Side-chain changes in a nanobody against thiamine biosynthesis protein ThiS

The target is thiamine biosynthesis protein ThiS from Chloroflexota.

Target sequence: MIKIVINGLEQEMPEATTVKSYLDEMGFVGNYVAVAINGNIIDRKSFPEICFSNNDIVEIVRPVGGG

Starting nanobody: QVQLVESGGGLVQAGGSLRLSCAASGRYFSLFNFGWFRQAQGKEREFVATISAGSGTTYYTNSVKGRFTISRDDATNTVYLQMNSLKPEDTAIYYCAAAPAVIGFREDDEEDYNYWGQGTQVTVSS

The two are predicted to dock like this:
């Protein structure tokens, strides 16, 4: 288990959880979001390959503001 | 995957009370915002109430403010809607919905909610 912070909320998750697997489990399928880890924006194509690490600070943002 | 199951609906006299429950399964309950929506026969589904992840901040549609209270119990993975002073116009199928915590979340927009329960019927007789 690792501990991370997602949008200011502490959370434990399995090691080797990828950005894509987390987004899929939370139900972001078909919904556009931007993801930053420790201040670095993650390219969408890298979501299946990048794993969260212990103590990561994660921001998940819905960038469409004109709704 | 998150599964949501509502219960507690039924028939009640105007002025009465009901408490709806929504049992949530899956990982990360504490990272979800939860909401209640309702759909009366022949009408579009409408927002009722939401409770945020983290702080538990609540927001209500105007017609239910002061009568309905949304709450969550992260220890039992359950969301509640306490409905008091019920009126015939509250008659509807009530749906529990879940939305992952995200910056830019729109509490009253059903398109922002990713998971939905099957609904529970609430009927308020005069």
């Amino acid at each position: 288990m690792i501990k991370i912070v997602i949008n200011g909320l502490e959370q434990e998750m399995p090691e080797a959880t990828t950005v894509k697997s987390y987004l899929d489990e939370m139900g972001f399928v078909g919904n556009y979001v931007a993801v930053a880890i420790n201040g670095n924006i993650i390219d969408r194509k890298s979501f299946p390959e990048i794993c969260f690490s212990n103590n990561d600070i994660v921001e998940i943002v819905r960038p469409v503001g004109g709704g | 995957q998150v599964q949501l199951v509502e219960s507690g609906g039924g028939l009640v006299q105007a002025g009465g009370s009901l408490r709806l429950s929504c049992a949530a399964s899956g990982r990360y309950f504490s990272l979800f915002n939860f909401g209640w929506f309702r759909q009366a026969q022949g009408k579009e589904r409408e927002f009722v109430a939401t409770i945020s992840a983290g702080s538990g901040t609540t927001y209500y549609t105007n017609s239910v403010k002061g009568r309905f209270t949304i709450s969550r119990d992260d220890a039992t993975n359950t969301v509640y809607l306490q409905m008091n002073s019920l009126k015939p116009e509250d008659t509807a199928i009530y749906y529990c919905a879940a939305a992952p915590a995200v910056i830019g979340f729109r509490e009253d927009d059903e398109e922002d909610y990713n998971y939905w329960g099957q609904g529970t019927q609430v009927t308020v007789s005069s």

Every structure and every shift in binding described here is a computed prediction, and none has been measured.

1. The starting nanobody, numbered sequentially along its chain, is the first reference. With threonine in place of Ser30, phenylalanine in place of Leu31, valine in place of Ile103 and phenylalanine in place of Arg106, predicted affinity goes down. In the reference, Ser30 and Leu31 of CDR1 meet the target around Gln11, while Ile103 of CDR3 pairs its backbone with target Ile60 and Arg62. Removing Arg106 should ease repulsion from target Arg62, but the variant cannot be placed reliably, and no single change can be blamed.

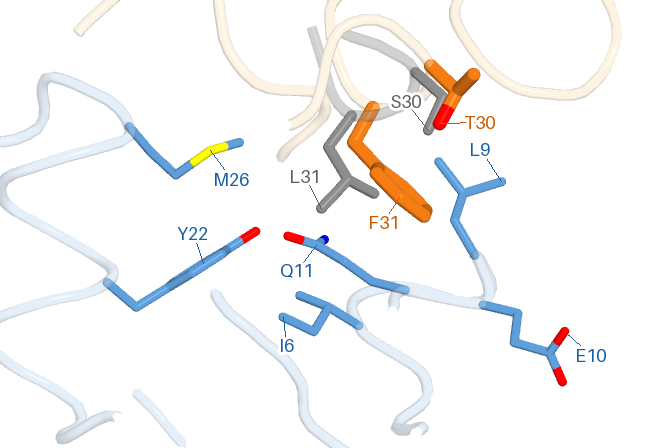
Phenylalanine in place of Leu31 and threonine in place of Ser30, with old side chains gray, new ones orange and target residues, including Leu9, Gln11 and Tyr22, blue. Each close-up shows one of several predicted models, with close polar atoms joined by dashes; a bond that most other predictions lack is treated as absent in the text.

2. Threonine in place of Ser30, taken alone, is a probable wash for predicted binding. Both side chains carry a hydroxyl and both hydrogen-bond to target Gln11, so the added methyl group seems to matter little. The reference keeps serine.

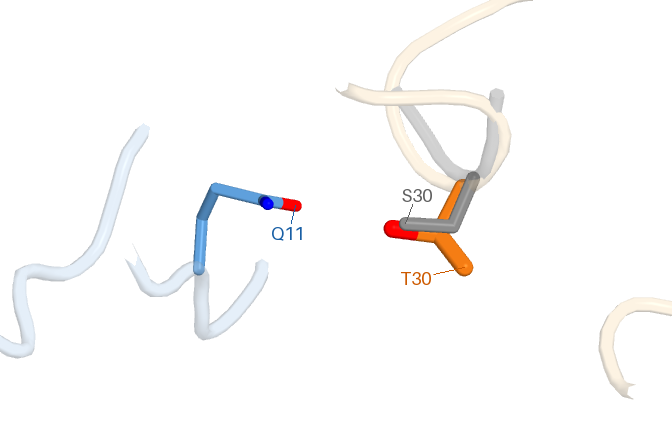
Threonine in place of Ser30, beside target Gln11.

3. If arginine is put in place of Pro100, binding is expected to fall steeply. In the reference this CDR3 proline rests against target Met26 and Phe28. The variant has no dependable bound structure, but a long, charged side chain plausibly suits that hydrophobic patch less than a compact ring that also stiffens the loop. Proline stays.

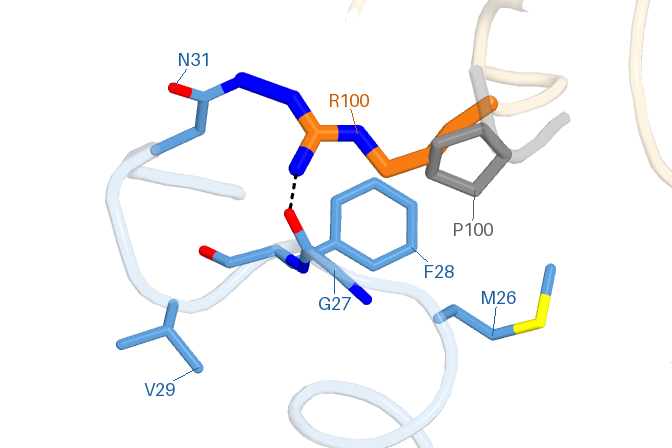
Arginine in place of Pro100, with target Met26, Gly27 and Phe28.

4. With lysine in place of Arg27, predicted affinity for the target is maintained. The CDR1 arginine lies against target Pro14 and forms a salt bridge with target Glu25, whereas lysine only leans on Glu25. Binder Gln1 gains hydrogen bonding to that glutamate as binder Tyr115 loses it. The salt bridge may be dispensable, or its loss may be offset. The reference is unchanged.

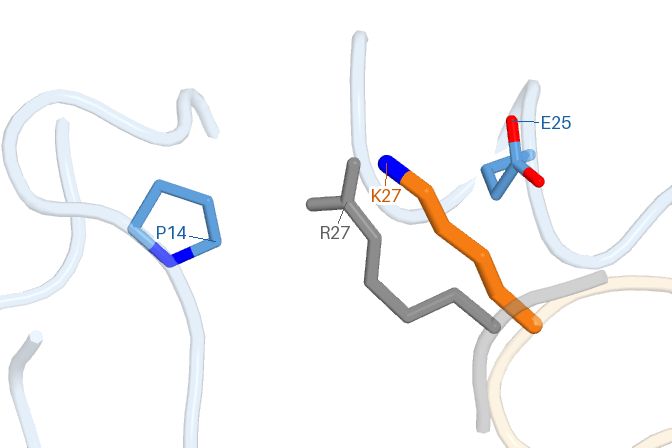
Lysine in place of Arg27, with target Pro14 and Glu25.

5. As far as predicted binding goes, leucine in place of Phe32 is detrimental. The CDR1 phenylalanine sits against target Met26, and aromatic rings often pair well with methionine. Hydrophobicity alone may therefore be insufficient here, although leucine's own contacts are uncertain. Phenylalanine is retained.

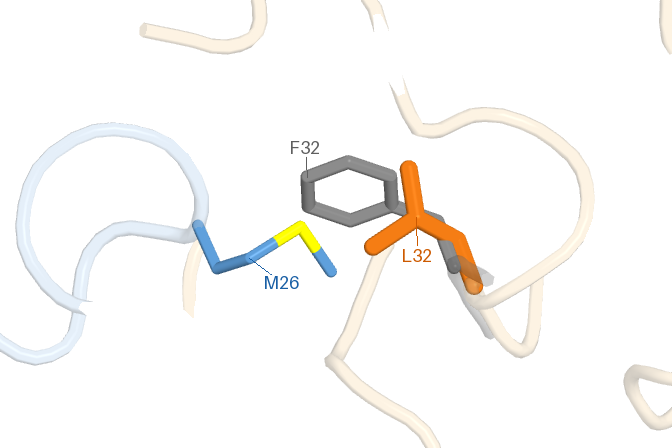
Leucine in place of Phe32, beside target Met26.

6. Leucine in place of Tyr28, proline in place of Phe32, aspartate in place of Asn114 and histidine in place of Tyr115 are worth a look, because together they greatly impair predicted binding. The original aromatic residues all touch target Met26, and Asn114 hydrogen-bonds to the backbone of target Gly27. No convincing complex emerges, perhaps because the cover over the methionine is disrupted. The set is dropped.

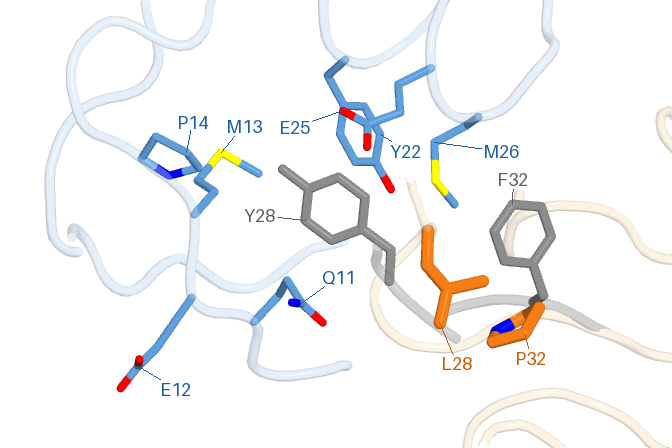
Leucine in place of Tyr28 and proline in place of Phe32, laid onto the reference pose near target Met13, Tyr22 and Met26.

7. For arginine in place of Tyr115, predicted affinity goes up. The CDR3 tyrosine lies on target Met26 and Gly27 and hydrogen-bonds to the backbone of target Glu25 and Gly27, whereas arginine only grazes Gly27. Binder Asn114 gains a hydrogen bond to the backbone of target Met26, and binder Ala101 loses its bond to target Asn7. These contacts do not explain the gain, though a positive charge may suit the nearby target Asp24 and Glu25. This variant becomes the reference.

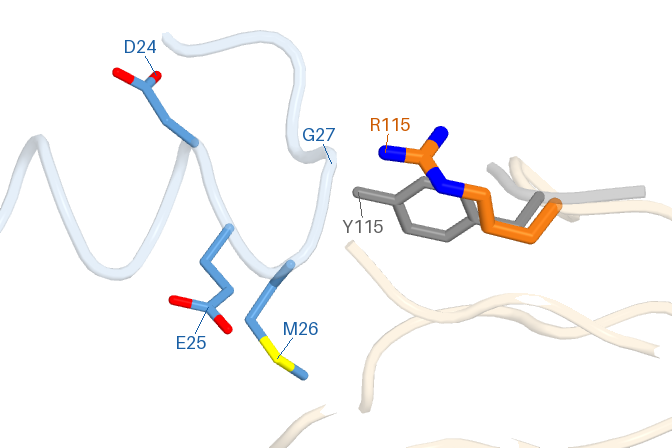
Arginine in place of Tyr115, with target Asp24, Glu25, Met26 and Gly27.

8. Serine in place of Asn114 is a probable improvement in modelled binding. At this CDR3 position, serine keeps the hydrogen bond to the backbone of target Met26 and still touches target Gly27, but no longer bonds to it. No new contact accounts for the result; a shorter polar side chain may simply fit more easily. Serine is carried forward.

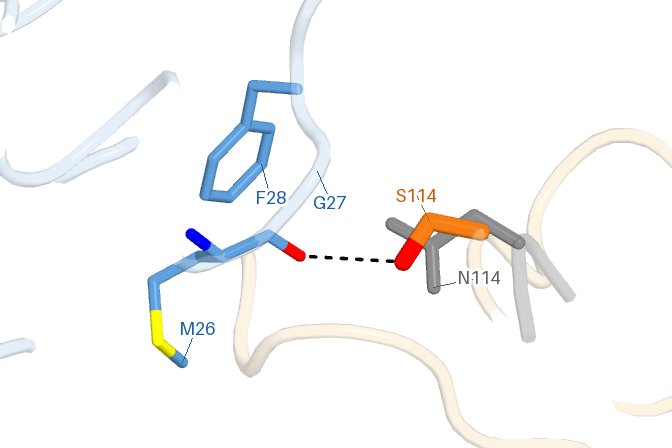
Serine in place of Asn114, with target Met26, Gly27 and Phe28.

9. If the binder takes glycine in place of Arg27, tryptophan in place of Tyr28, histidine in place of Leu31 and phenylalanine in place of Val102, binding is predicted to rise. Glycine gives up the salt bridge to target Glu25. Tryptophan covers much the same surface as tyrosine, trading target Gln11 for Pro14. Histidine adds hydrogen bonds that leucine's side chain cannot make, to target Gln11, Tyr22 and the backbone of Glu12. Phenylalanine keeps valine's contact with target Phe28 and Ile60, leaves Val61 and Arg62, and reaches Asn7, Tyr22, Leu23 and Met26, while binder Ile103 loses its backbone bond to target Ile60. Fuller hydrophobic packing and new polar contacts may both help, but their shares cannot be separated here. All four changes enter the reference.

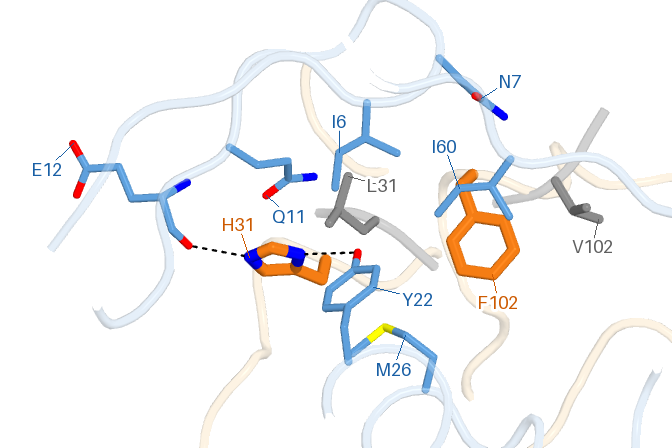
Phenylalanine in place of Val102 and histidine in place of Leu31, with target Asn7, Gln11, Tyr22, Met26 and Ile60.

10. With alanine in place of Ser30, lysine in place of Phe32, leucine in place of Phe102 and alanine in place of Ile103, predicted affinity worsens sharply. The changes remove the hydroxyl that bonds to target Gln11, bring charge toward target Met26 and shrink the side chains on target Phe28. Any of these could hurt, and the variant's placement is too uncertain to say which. The reference stands.

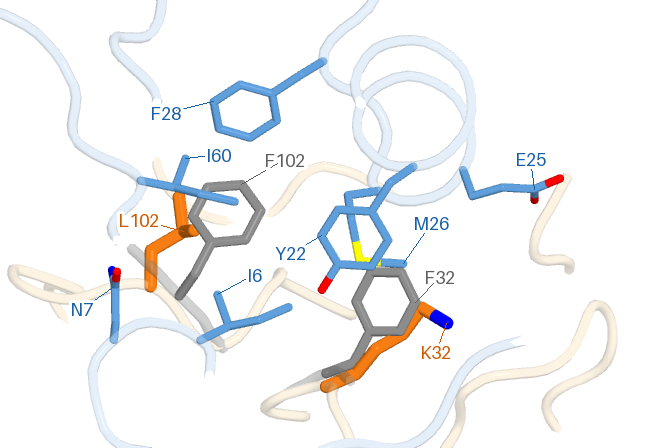
Leucine in place of Phe102 and lysine in place of Phe32, laid onto the reference pose near target Tyr22, Met26, Phe28 and Ile60.

11. For predicted binding to the target, phenylalanine in place of Ser114 is neutral. The ring packs against target Met26 where serine hydrogen-bonds to its backbone. Binder Trp28 gains contact with target Thr17, but binder Arg115 loses the hydrogen bonds it makes in the current reference to the backbone of target Asp24 and Glu25. Added packing seems to balance lost polar contacts, and serine stays.

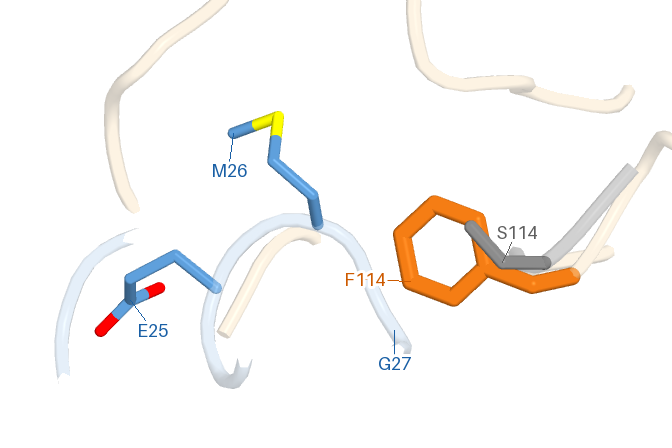
Phenylalanine in place of Ser114, with target Glu25, Met26 and Gly27.

12. Serine in place of Trp28, lysine in place of Phe32, tyrosine in place of Ala53 and leucine in place of Ile103 merit attention, because together they severely weaken predicted binding. In the reference, Trp28 spans target Met13, Pro14, Tyr22, Glu25 and Met26, while Ala53 of CDR2 only brushes target Leu9. Losing the CDR1 rings is a plausible cause, though there is no trustworthy bound model to confirm it. None of the changes is kept.

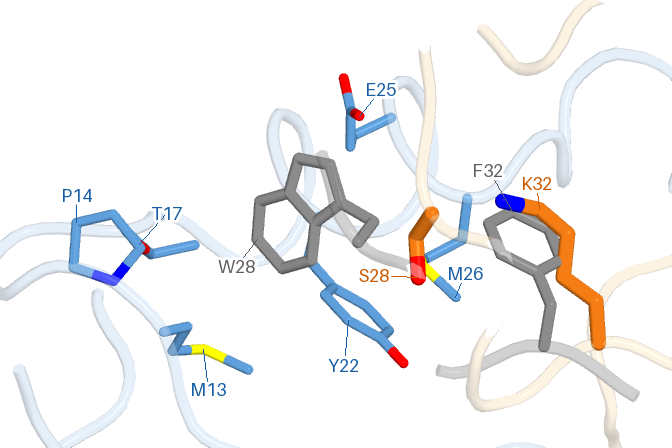
Serine in place of Trp28 and lysine in place of Phe32, with target Met13, Pro14, Tyr22 and Met26.

13. For asparagine in place of His31, predicted affinity goes far down. Asparagine still hydrogen-bonds to target Gln11 and touches target Met26, but loses target Tyr22 and the backbone of Glu12. Neighbouring binder Ser30 also lets go of Gln11, and a new contact between binder Phe102 and target Ile6 does not compensate. The histidine ring apparently has the reach and shape to hold this polar network together, and it remains in the reference.

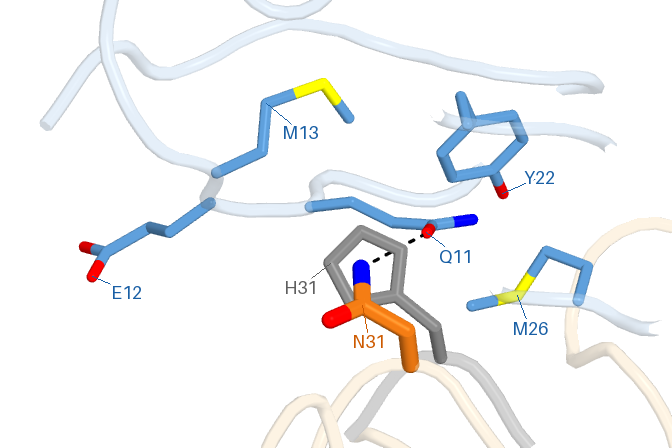
Asparagine in place of His31, with target Gln11, Glu12, Tyr22 and Met26.

14. Lysine in place of Ser30, valine in place of Gly54, histidine in place of Pro100 and proline in place of Arg115 amount to a probable large impairment in computed binding. Where this variant sits is unresolved. Proline cannot donate arginine's hydrogen bonds to the target backbone, and histidine may fit poorly on target Met26 and Phe28. The changes beside target Gln11 and Leu9 could also contribute. The reference holds.

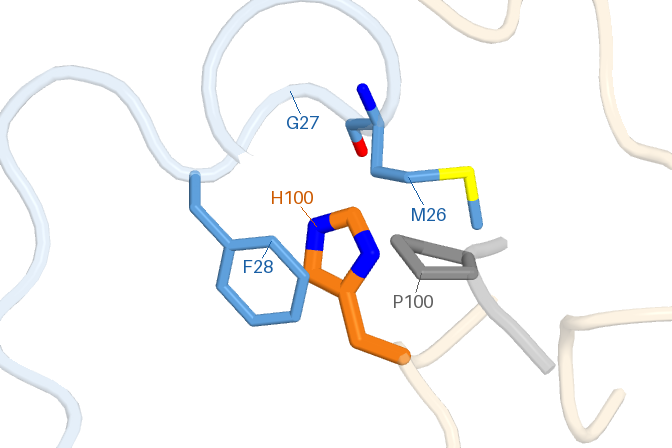
Histidine in place of Pro100, with target Met26, Gly27 and Phe28.

15. If tyrosine is put in place of Ser30, binding is expected to go down. The binder backbone still hydrogen-bonds to target Gln11, but the side-chain bond is lost. Since threonine is tolerated in the starting design, the position seems to need a hydroxyl close to the backbone, and tyrosine holds its own too far out. Serine is kept.

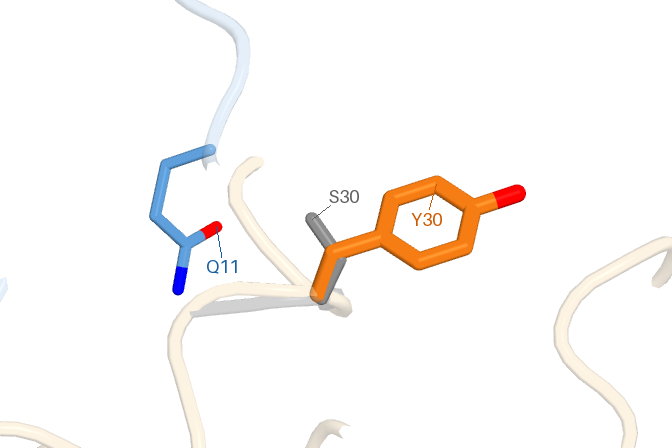
Tyrosine in place of Ser30, beside target Gln11.

16. With asparagine in place of His31, leucine in place of Phe32, isoleucine in place of Pro100 and tyrosine in place of Ser114, predicted affinity is much worse. Each original residue contacts target Met26, and the new contacts cannot be assigned with confidence. The first two changes are unfavorable alone in variants 13 and 5, so little can be inferred about the others. The set is discarded.

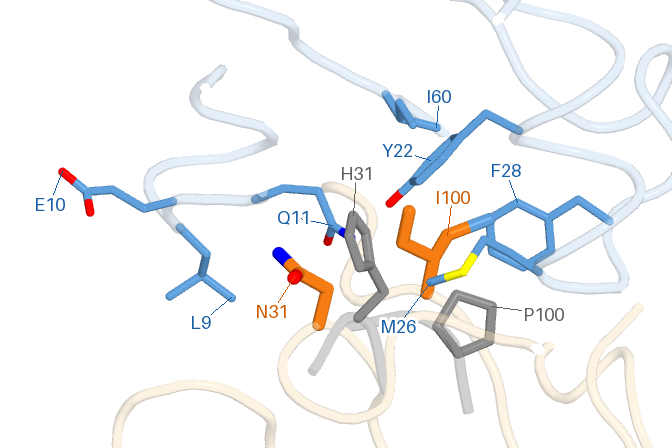
Asparagine in place of His31 and isoleucine in place of Pro100, with target Gln11, Tyr22, Met26 and Phe28.

17. As far as modelled binding goes, phenylalanine in place of Ile103 is detrimental. Isoleucine touches target Phe28, while the ring also reaches target Ile60 and Arg62, and binder Phe102 picks up target Ile6. The added contacts do not explain the loss, though the extra bulk may strain CDR3. Isoleucine stays.

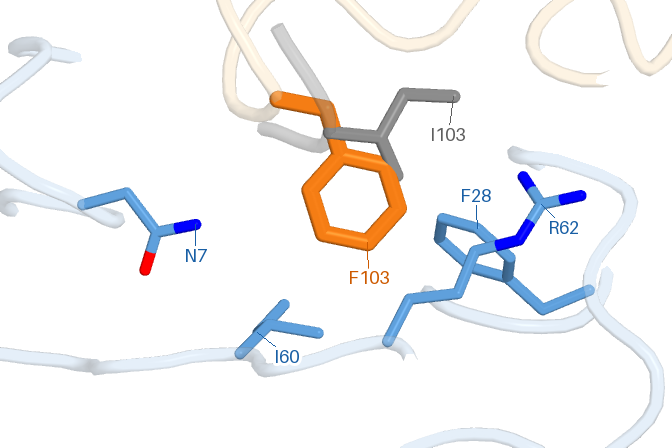
Phenylalanine in place of Ile103, with target Asn7, Phe28, Ile60 and Arg62.

The best design overall is variant 9, which is predicted to bind far better than the start and has a confidently modelled interface. Its new residues are Gly27, Trp28, His31, Phe102, Ser114 and Arg115.

Final nanobody: QVQLVESGGGLVQAGGSLRLSCAASGGWFSHFNFGWFRQAQGKEREFVATISAGSGTTYYTNSVKGRFTISRDDATNTVYLQMNSLKPEDTAIYYCAAAPAFIGFREDDEEDYSRWGQGTQVTVSS

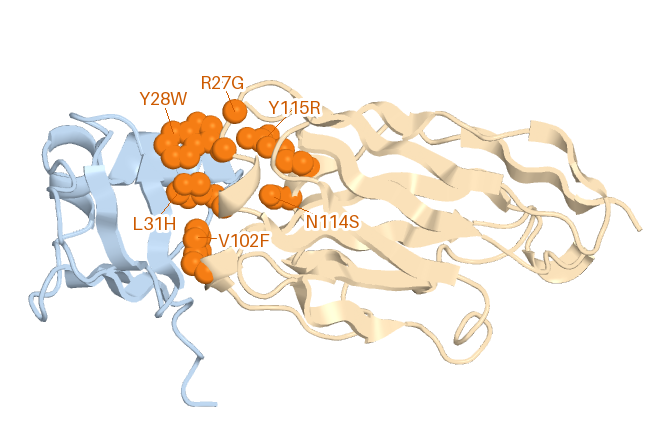
The whole final complex, with the target pale blue, the binder pale orange and side chains that differ from the start as orange spheres.

The predictions favor a binder that surrounds target Met26 and its hydrophobic neighbours with rings: Trp28 and Phe32 from CDR1, and Pro100 and Phe102 from CDR3. Beside this core, they favor histidine at binder position 31 and a small hydroxyl side chain at 30, forming a polar network around target Gln11. At the rim, binder Ser114 and Arg115 hydrogen-bond to the target backbone from Asp24 to Met26, although position 114 also tolerates phenylalanine. Binder Asp112, never varied, forms a salt bridge with target Arg62, while the salt bridge from binder position 27 appears dispensable.

The single changes that the predictions disfavor in the binder are tyrosine at 30, asparagine at 31, leucine at 32, arginine at 100 and phenylalanine at 103. They also weigh heavily against the combinations that strip several rings from around target Met26.